Interviewer: The target is Na(+)-translocating NADH-quinone reductase subunit F from Candidatus Thorarchaeota: MPKVTVVDFMGEIQKEFTVESGTKLLKALIDHEVEIVHTCGGNAKCTTCRVTIHKGVPTKKTQAQQERFERAIKSGQPQFDHPAVFLSCQVVVENDITVSASETFNSVIHDSLGKDTEDKVTPDPVWLDHEVPDWWGG

The starting minibinder is: SKELNAFLRREKDRIKAAGVVEYKRILEAGKGLGMSPRESKRIANRIMERRFDEAMYVIHRIRRAQ

Predicted complex (target, then binder):
């Protein structure tokens, strides 16, 4: 069973747990009480469920994520032009993975964590190849 | 090339290390303002994760230009 490790910016482990292979990462994070914001409920309509993947970067990405990131980049958010930033709602856990959540619940900013999320990746995924550059190291 | 990748990896690591120093400064400032450790960490993480990802965008562009 693959291990999910959640770290803070300093790399200190905040949560660590195992999941069945094929589990949607956002669902796994929510079920293990990671306070990751997921405003749209995990449909690649927002970017609040984004994670940075430090180890175990997938070699596939969904077309829905790609299109969402392209819109964000065009609207002036270059941080999404990043080979290891993923929407956790668009990641299926197949191997050990180490992530950090970029946006966690803050009651000053957020009214809620977000809408309920499905067990499966939504919308139905169209998988694209994803290249992890050597300089990332993960 | 192998040399460029090694250089960019070192730059990534250097940028992260500098970010950790700034992260700790934000934590201390929050403590000085009476914020809970949980609140301070959430703010520091949000700021530094965003800044680090923006810096990685620059590295990614440099690599792609080669």
């Amino acid at each position: 069973m693959p291990k999910v490790t959640v770290v803070d910016f300093m790399g200190e482990i905040q949560k660590e747990f195992t999941v069945e292979s094929g589990t949607k990462l956002l669902k796994a994070l929510i079920d293990h009480e990671v306070e990751i914001v997921h405003t749209c409920g995990g449909n690649a309509k927002c970017t609040t469920c984004r994670v940075t993947i430090h180890k175990g970067v997938p070699t596939k990405k969904t077309q829905a994520q790609q299109e969402r990131f392209e819109r964000a980049i065009k609207s002036g958010q270059p941080q999404f032009d990043h080979p290891a930033v993923f929407l956790s709602c668009q990641v299926v856990v197949e191997n050990d993975i180490t992530v950090s959540a970029s946006e966690t619940f803050n009651s000053v900013i957020h009214d809620s964590l977000g809408k309920d999320t499905e067990d499966k990746v939504t919308p139905d995924p169209v998988w694209l190849d994803h290249e992890v550059p050597d300089w990332w190291g993960g | 090339s192998k040399e460029l990748n090694a250089f960019l990896r070192r730059e990534k690591d250097r940028i992260k290390a500098a970010g950790v120093v700034e992260y700790k400064r934000i934590l201390e400032a929050g403590k000085g303002l009476g914020m809970s450790p949980r609140e301070s960490k959430r703010i520091a993480n949000r700021i530094m994760e965003r800044r680090f990802d923006e810096a990685m965008y620059v590295i990614h562009r440099i690599r792609r230009a080669q």

All structures and binding effects here are computed rather than measured, and may be mistaken.

The first trial is Glu49Lys/His60Ile, in the binder's second helix. Glu49 touches target Phe9 and Ser102 and hydrogen-bonds to Ser100, while His60 bonds to the target's Asp81 backbone and meets its Pro83 and Trp135. Which way does binding move?

Designer: Sharply downward, in the prediction. Lys49 touches only target Ala101 and Ser102, and Ile60 keeps only target Trp135. Binder Arg38 also loses its salt bridge to target Glu35. The missing polar contacts may matter, but either substitution could be responsible. The starting design remains the template.

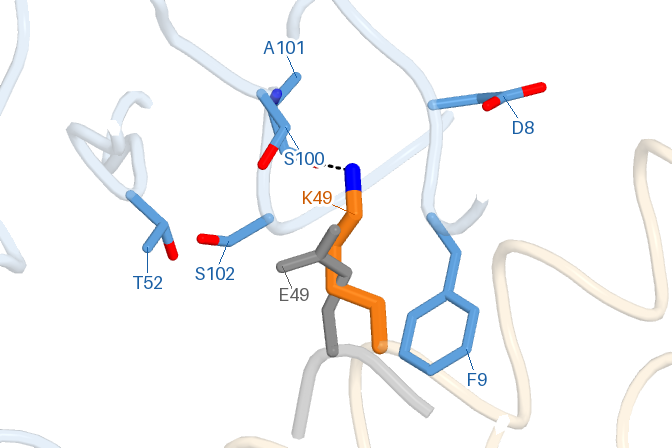
Binder Glu49Lys, with the old side chain gray, the new one orange, and target residues including Phe9, Ser100 and Ser102 blue. Dashes in these pictures mark polar contacts in a single prediction; only those that persist from model to model count as bonds in the text.

Interviewer: In Lys12Gln/Ile59Val, both original residues touch target Trp135. Lys12, in the first helix, also lies against target Trp136 and bonds to its backbone. Gain, loss or no change?

Designer: A large predicted loss, and the binder cannot be placed reliably. Both replacements are shorter, so they may cover the tryptophan rings less well.

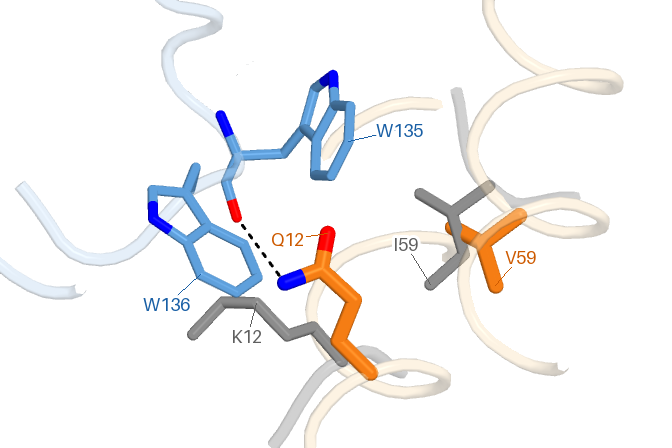
Binder Lys12Gln/Ile59Val with target Trp135 and Trp136.

Interviewer: Take Tyr23Ala/Met56Arg. Tyr23, in the first helix, meets target Phe9 and Met10. Met56, in the second, meets target His82, Trp135 and Trp136. Suppose I claim this binds better. Do you agree?

Designer: I disagree; it is predicted to bind far worse, with no dependable bound structure. Alanine removes an aromatic surface and arginine puts a charge among rings, and either could spoil the packing.

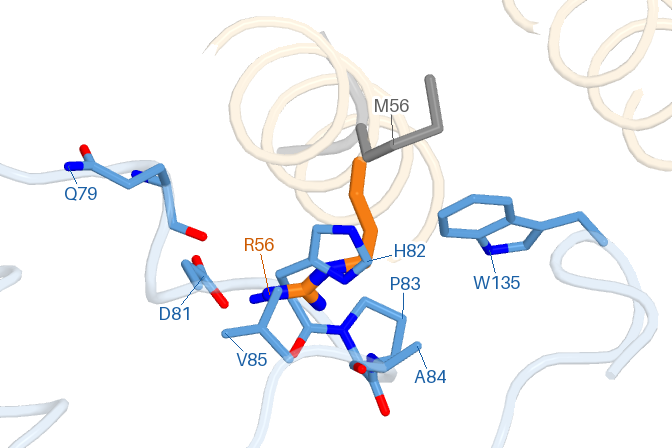
Binder Met56Arg, laid onto the template's pose, with target His82, Pro83 and Trp135.

Interviewer: Next is Arg9Leu/Arg38Met. Arg9 bonds to the backbone of target Asp134 and touches Trp135, and Arg38 pairs with target Glu35. Does affinity improve?

Designer: No, predicted affinity is poorer. Leu9 keeps the contact with target Trp135, but its side chain cannot hydrogen-bond, and Met38 finds no steady partner. Binder Lys12 also slips off that tryptophan. The greasy replacements probably give up polar interactions for little in return.

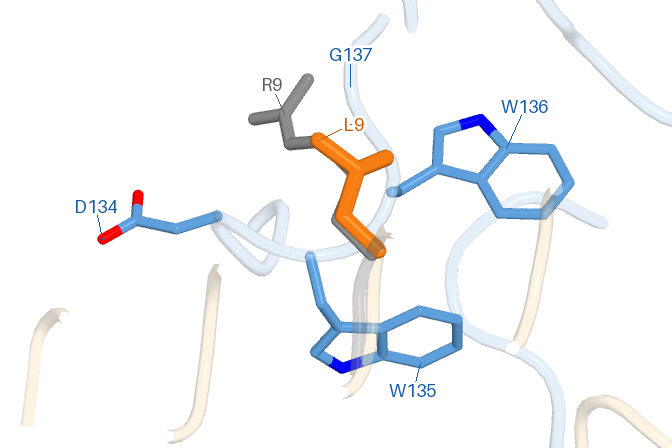
Binder Arg9Leu with target Asp134, Trp135 and Trp136.

Interviewer: With Lys16Leu/His60Asn, the binder changes a lysine that rests against target Phe9 and bonds to its backbone, plus the histidine beside target Asp81, Pro83 and Trp135. In which direction does binding go?

Designer: Modelled binding deteriorates greatly. The binding mode is uncertain, so I can only reason from chemistry: leucine lacks lysine's hydrogen-bonding amine, and asparagine lacks histidine's ring.

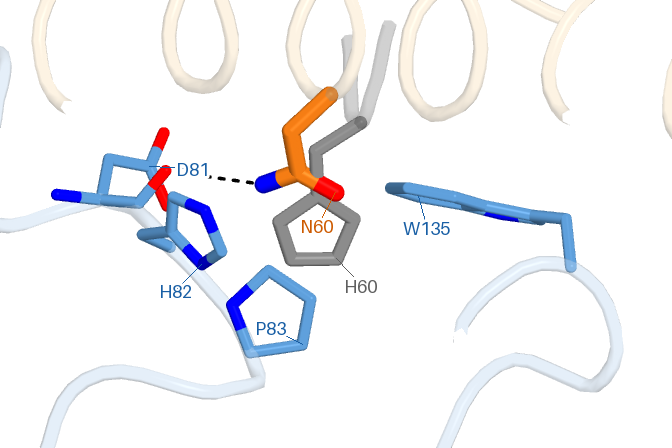
Binder His60Asn with target Asp81, His82, Pro83 and Trp135.

Interviewer: Asp53Asn/His60Leu changes that histidine again, along with a second-helix aspartate that hydrogen-bonds to target Thr52 and His82. Is that a gain, a loss or neither?

Designer: A large computed loss. Asn53 keeps both partners, and Leu60 sits against target His82, Pro83 and Trp135 but drops the bond to Asp81. Binder Val20 and Lys24 lose contacts too. Every His60 replacement so far fares badly, which suggests its polar ring matters, though removing the aspartate's charge could contribute.

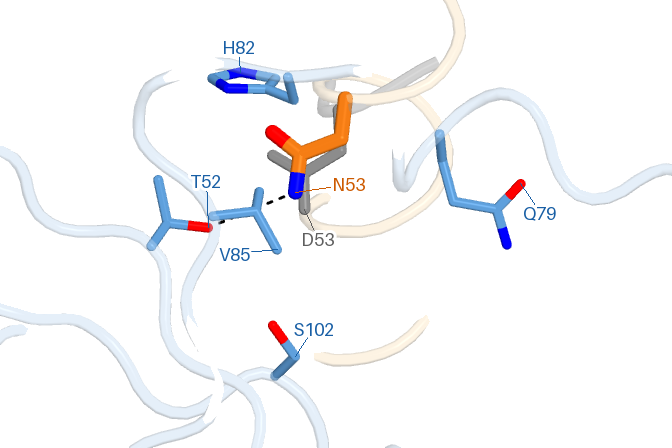
Binder Asp53Asn with target Thr52 and His82.

Interviewer: Consider Arg50Lys/Met56Glu. Arg50 touches target Gln79, and Met56 lies among the target's His82 and two tryptophans. Would you agree that this is a better binder?

Designer: No, it is expected to be much worse, and no trustworthy pose emerges. Arg50Lys keeps its charge, so I suspect the cost of burying glutamate among rings. That would fit the Met56Arg result, although neither trial isolates the position.

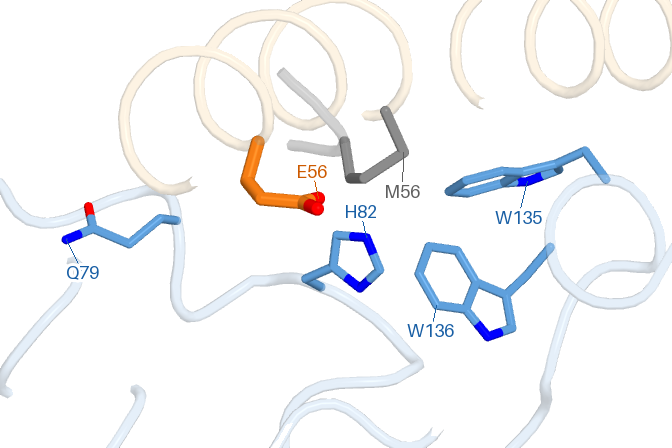
Binder Met56Glu with target Gln79, His82, Trp135 and Trp136.

Interviewer: Tyr23Arg/Arg61His replaces the tyrosine against target Phe9 and Met10, and an arginine that only grazes target Asp81. Does it have better affinity than the template?

Designer: No, far poorer predicted affinity, and its position on the target is unresolved. Since binder Arg61 contributes so little contact, the likelier cause is trading a ring for a charge beside two hydrophobic target residues.

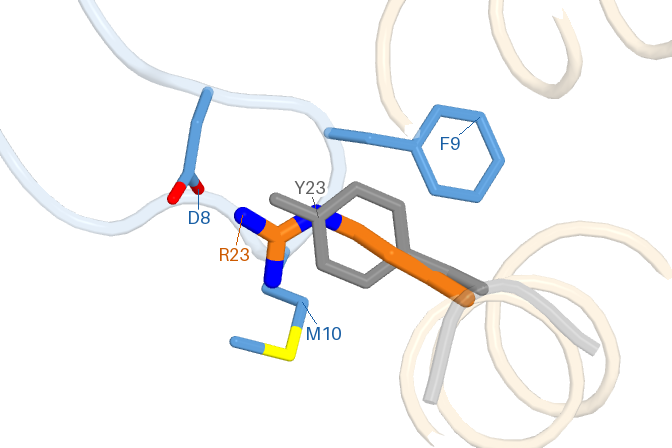
Binder Tyr23Arg, laid onto the template's pose, with target Asp8, Phe9 and Met10.

Interviewer: In Lys16Leu/Glu49Asn, both original residues touch target Phe9. Lys16 bonds to its backbone, and Glu49 to target Ser100. Does binding go up or down?

Designer: Far down, by the prediction. Leu16 still touches target Phe9 but without the bond, and Asn49 merely brushes its neighbours. Binder Asp53 also loses its bond to target His82. Both Lys16Leu variants do poorly, so the lysine's backbone bond may be an anchor.

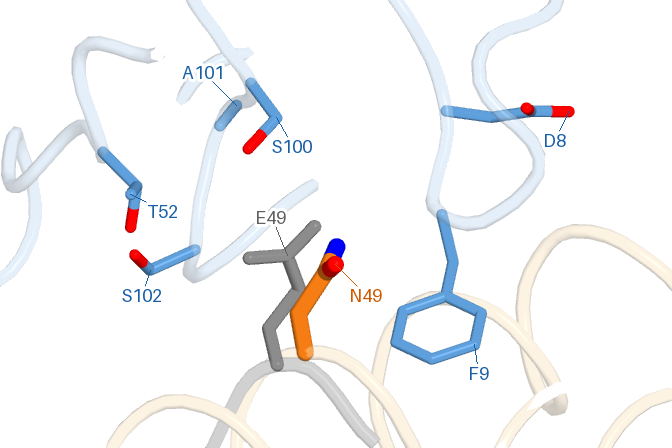
Binder Glu49Asn with target Phe9, Ser100 and Ala101.

Interviewer: Now Phe52Tyr/Arg64Lys, in the second helix. Phe52 contacts target Phe9 and Trp136, and Arg64 forms a salt bridge with target Asp81. Gain, loss or no change?

Designer: A large predicted loss. Tyr52 and Lys64 keep the same partners, so the contacts do not explain it. An added hydroxyl between hydrophobic rings might be costly, but that is conjecture.

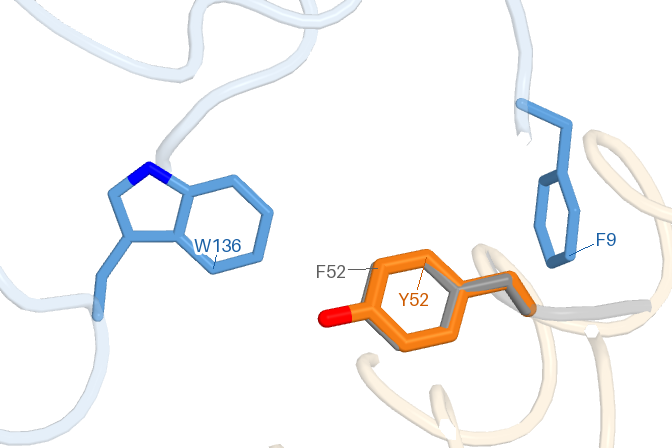
Binder Phe52Tyr with target Phe9 and Trp136.

Interviewer: For Val20Ile/Arg63Tyr, the first-helix valine touches target Phe9 and Met10, and the arginine, near the end of the second helix, touches target Trp135. I claim it binds better. Agree or disagree?

Designer: Agree, it is predicted to bind better, and it becomes the template. Ile20 keeps valine's partners, while Tyr63 lies against target Pro133 and Trp135 and hydrogen-bonds to Glu131. Binder Asn5 gains a bond to the target's Trp135 backbone, and binder His60 one to target Asp81. The ring's broader contact plausibly helps, though the larger isoleucine may share the credit.

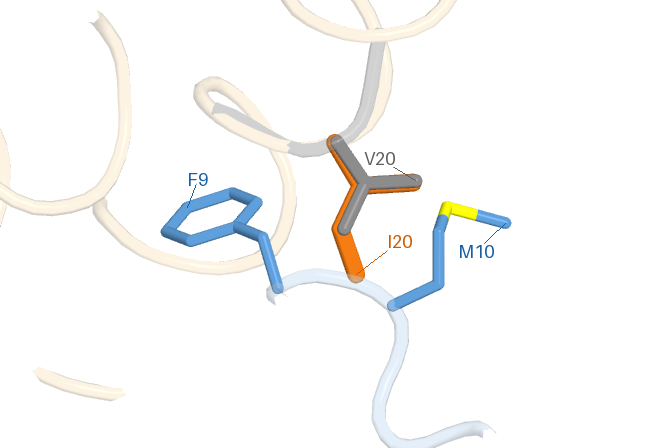
Binder Val20Ile with target Phe9 and Met10.

Interviewer: Glu49Asn/Tyr63Trp changes that new tyrosine, together with the glutamate that touches target Phe9 and bonds to Ser100. Is affinity better than the new template's?

Designer: Yes, computed affinity is better, and both substitutions carry forward. Trp63 spreads across target Glu131, Pro133 and Trp135, and Asn49 touches target Phe9. The bonds to target Ser100 and Glu131 disappear, as do binder Lys41's contacts with target Asp8 and Gln14. The larger ring may outweigh those losses. Since Asn49 is tolerated here, Lys16Leu looks the likelier culprit in their earlier pairing.

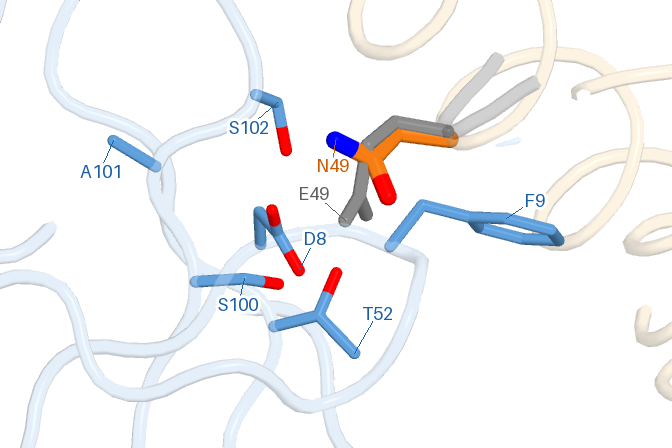
Binder Glu49Asn with target Phe9, Thr52 and Ser100.

Interviewer: Then comes Ile59Leu/Trp63Tyr. Ile59 meets target Trp135, and Trp63 covers target Glu131, Pro133 and Trp135. Which way does binding shift?

Designer: There is no clear predicted shift, so the template stays. Leu59 keeps isoleucine's contact, and Tyr63 keeps tryptophan's while bonding to target Glu131. Similar side chains seem acceptable at both positions, although opposing effects could be cancelling.

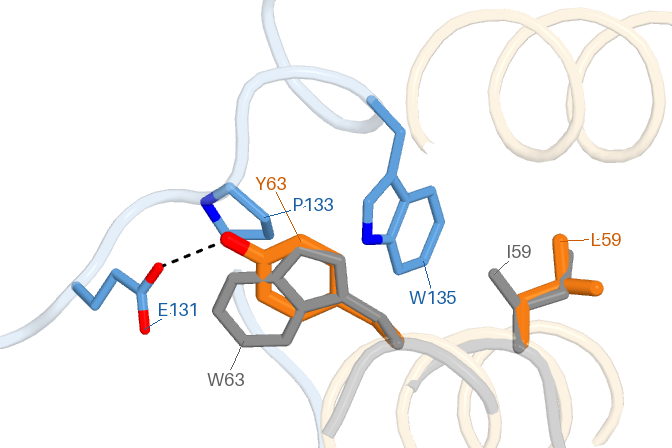
Binder Ile59Leu/Trp63Tyr with target Glu131, Pro133 and Trp135.

Interviewer: Tyr23Phe/Ile59Gln removes the hydroxyl from the ring facing target Phe9 and Met10, and puts an amide where isoleucine meets target Trp135. Is it a gain, a loss or neither?

Designer: A predicted loss. Both residues keep their partners, and binder Lys41 regains target Asp8 and Gln14. However, binder Asn5 loses its bond to target Trp135, and Asn49 leaves target Phe9. Glutamine may suit the tryptophan's face poorly, or the hydroxyl may matter.

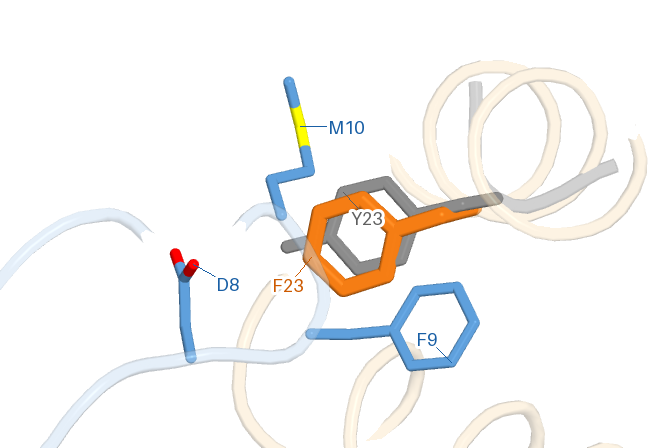
Binder Tyr23Phe with target Asp8, Phe9 and Met10.

Interviewer: Tyr23Phe/Trp63Ile makes the same change beside target Phe9 and Met10, and replaces the ring spanning target Glu131, Pro133 and Trp135. If I call it a better binder, do you agree?

Designer: I disagree; modelled binding is far worse. Phe23 keeps its partners, but Ile63 reaches only target Trp135, and binder Asn5 again loses its bond. The steeper drop than with Tyr23Phe/Ile59Gln suggests that a broad ring at binder position 63 matters.

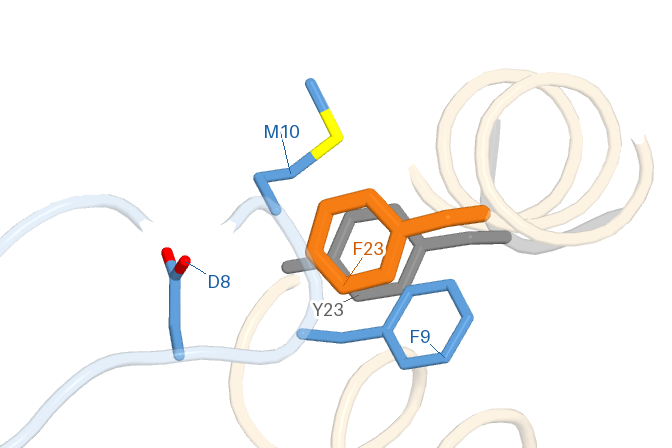
Binder Tyr23Phe beside target Asp8, Phe9 and Met10.

Interviewer: Lys12Trp/Trp63Ile replaces that same tryptophan, and the lysine lying along target Trp135 and Trp136. Does this give better affinity?

Designer: No, expected affinity is far poorer, and the complex has no reliable arrangement. Trp12 may crowd the target's tryptophans, while Ile63 probably gives up surface as before.

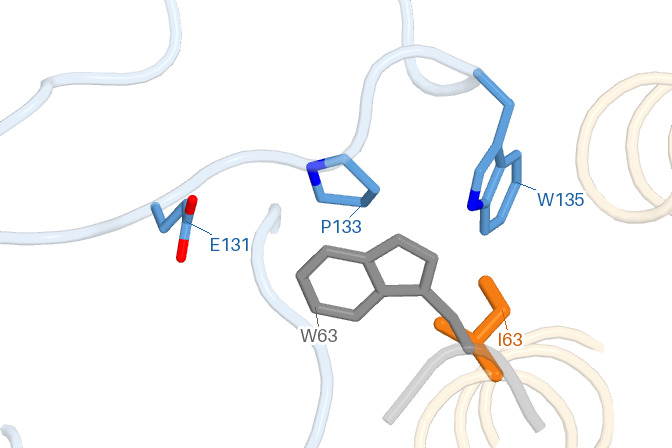
Binder Trp63Ile with target Glu131, Pro133 and Trp135.

Interviewer: Which design comes out best overall?

Designer: The one carrying Val20Ile/Glu49Asn/Arg63Trp, which is predicted to bind far better than the start and has a confidently modelled interface: SKELNAFLRREKDRIKAAGIVEYKRILEAGKGLGMSPRESKRIANRIMNRRFDEAMYVIHRIWRAQ

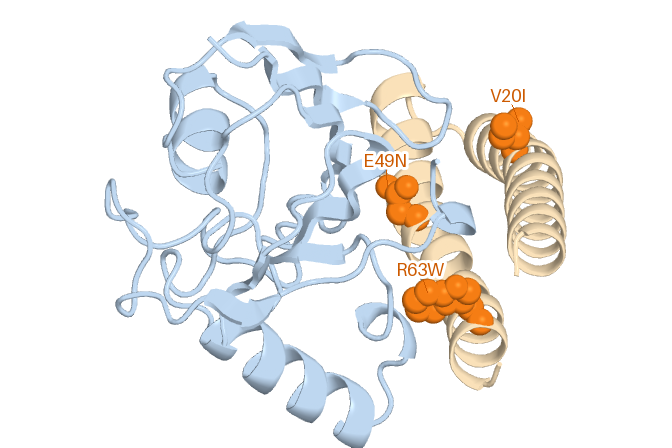
The final complex, with the target pale blue, the binder pale orange, and side chains that differ from the start as orange spheres.

Interviewer: So what does this target want from a binder?

Designer: The predictions favor covering two hydrophobic patches, though paired substitutions make each position's role an inference. Around target Phe9 and Met10, they favor binder Ile20, Tyr23 and Phe52, with Lys16 bonding to the target backbone. Around target Pro133, Trp135 and Trp136, they favor the long chains of binder Arg9 and Lys12, an uncharged Met56, isoleucine or leucine at 59, and tryptophan or tyrosine at 63. Binder Asp53, His60 and Arg64 supply polar partners for target Thr52, His82 and Asp81, while binder position 49 needs no charge.

On the binder, the predictions argue against a charge at 56, losing the ring at 23, 60 or 63, and trading the backbone-bonding residues at 9 and 16 for leucine. Even conservative changes such as Phe52Tyr/Arg64Lys can keep the contacts and still greatly weaken predicted binding.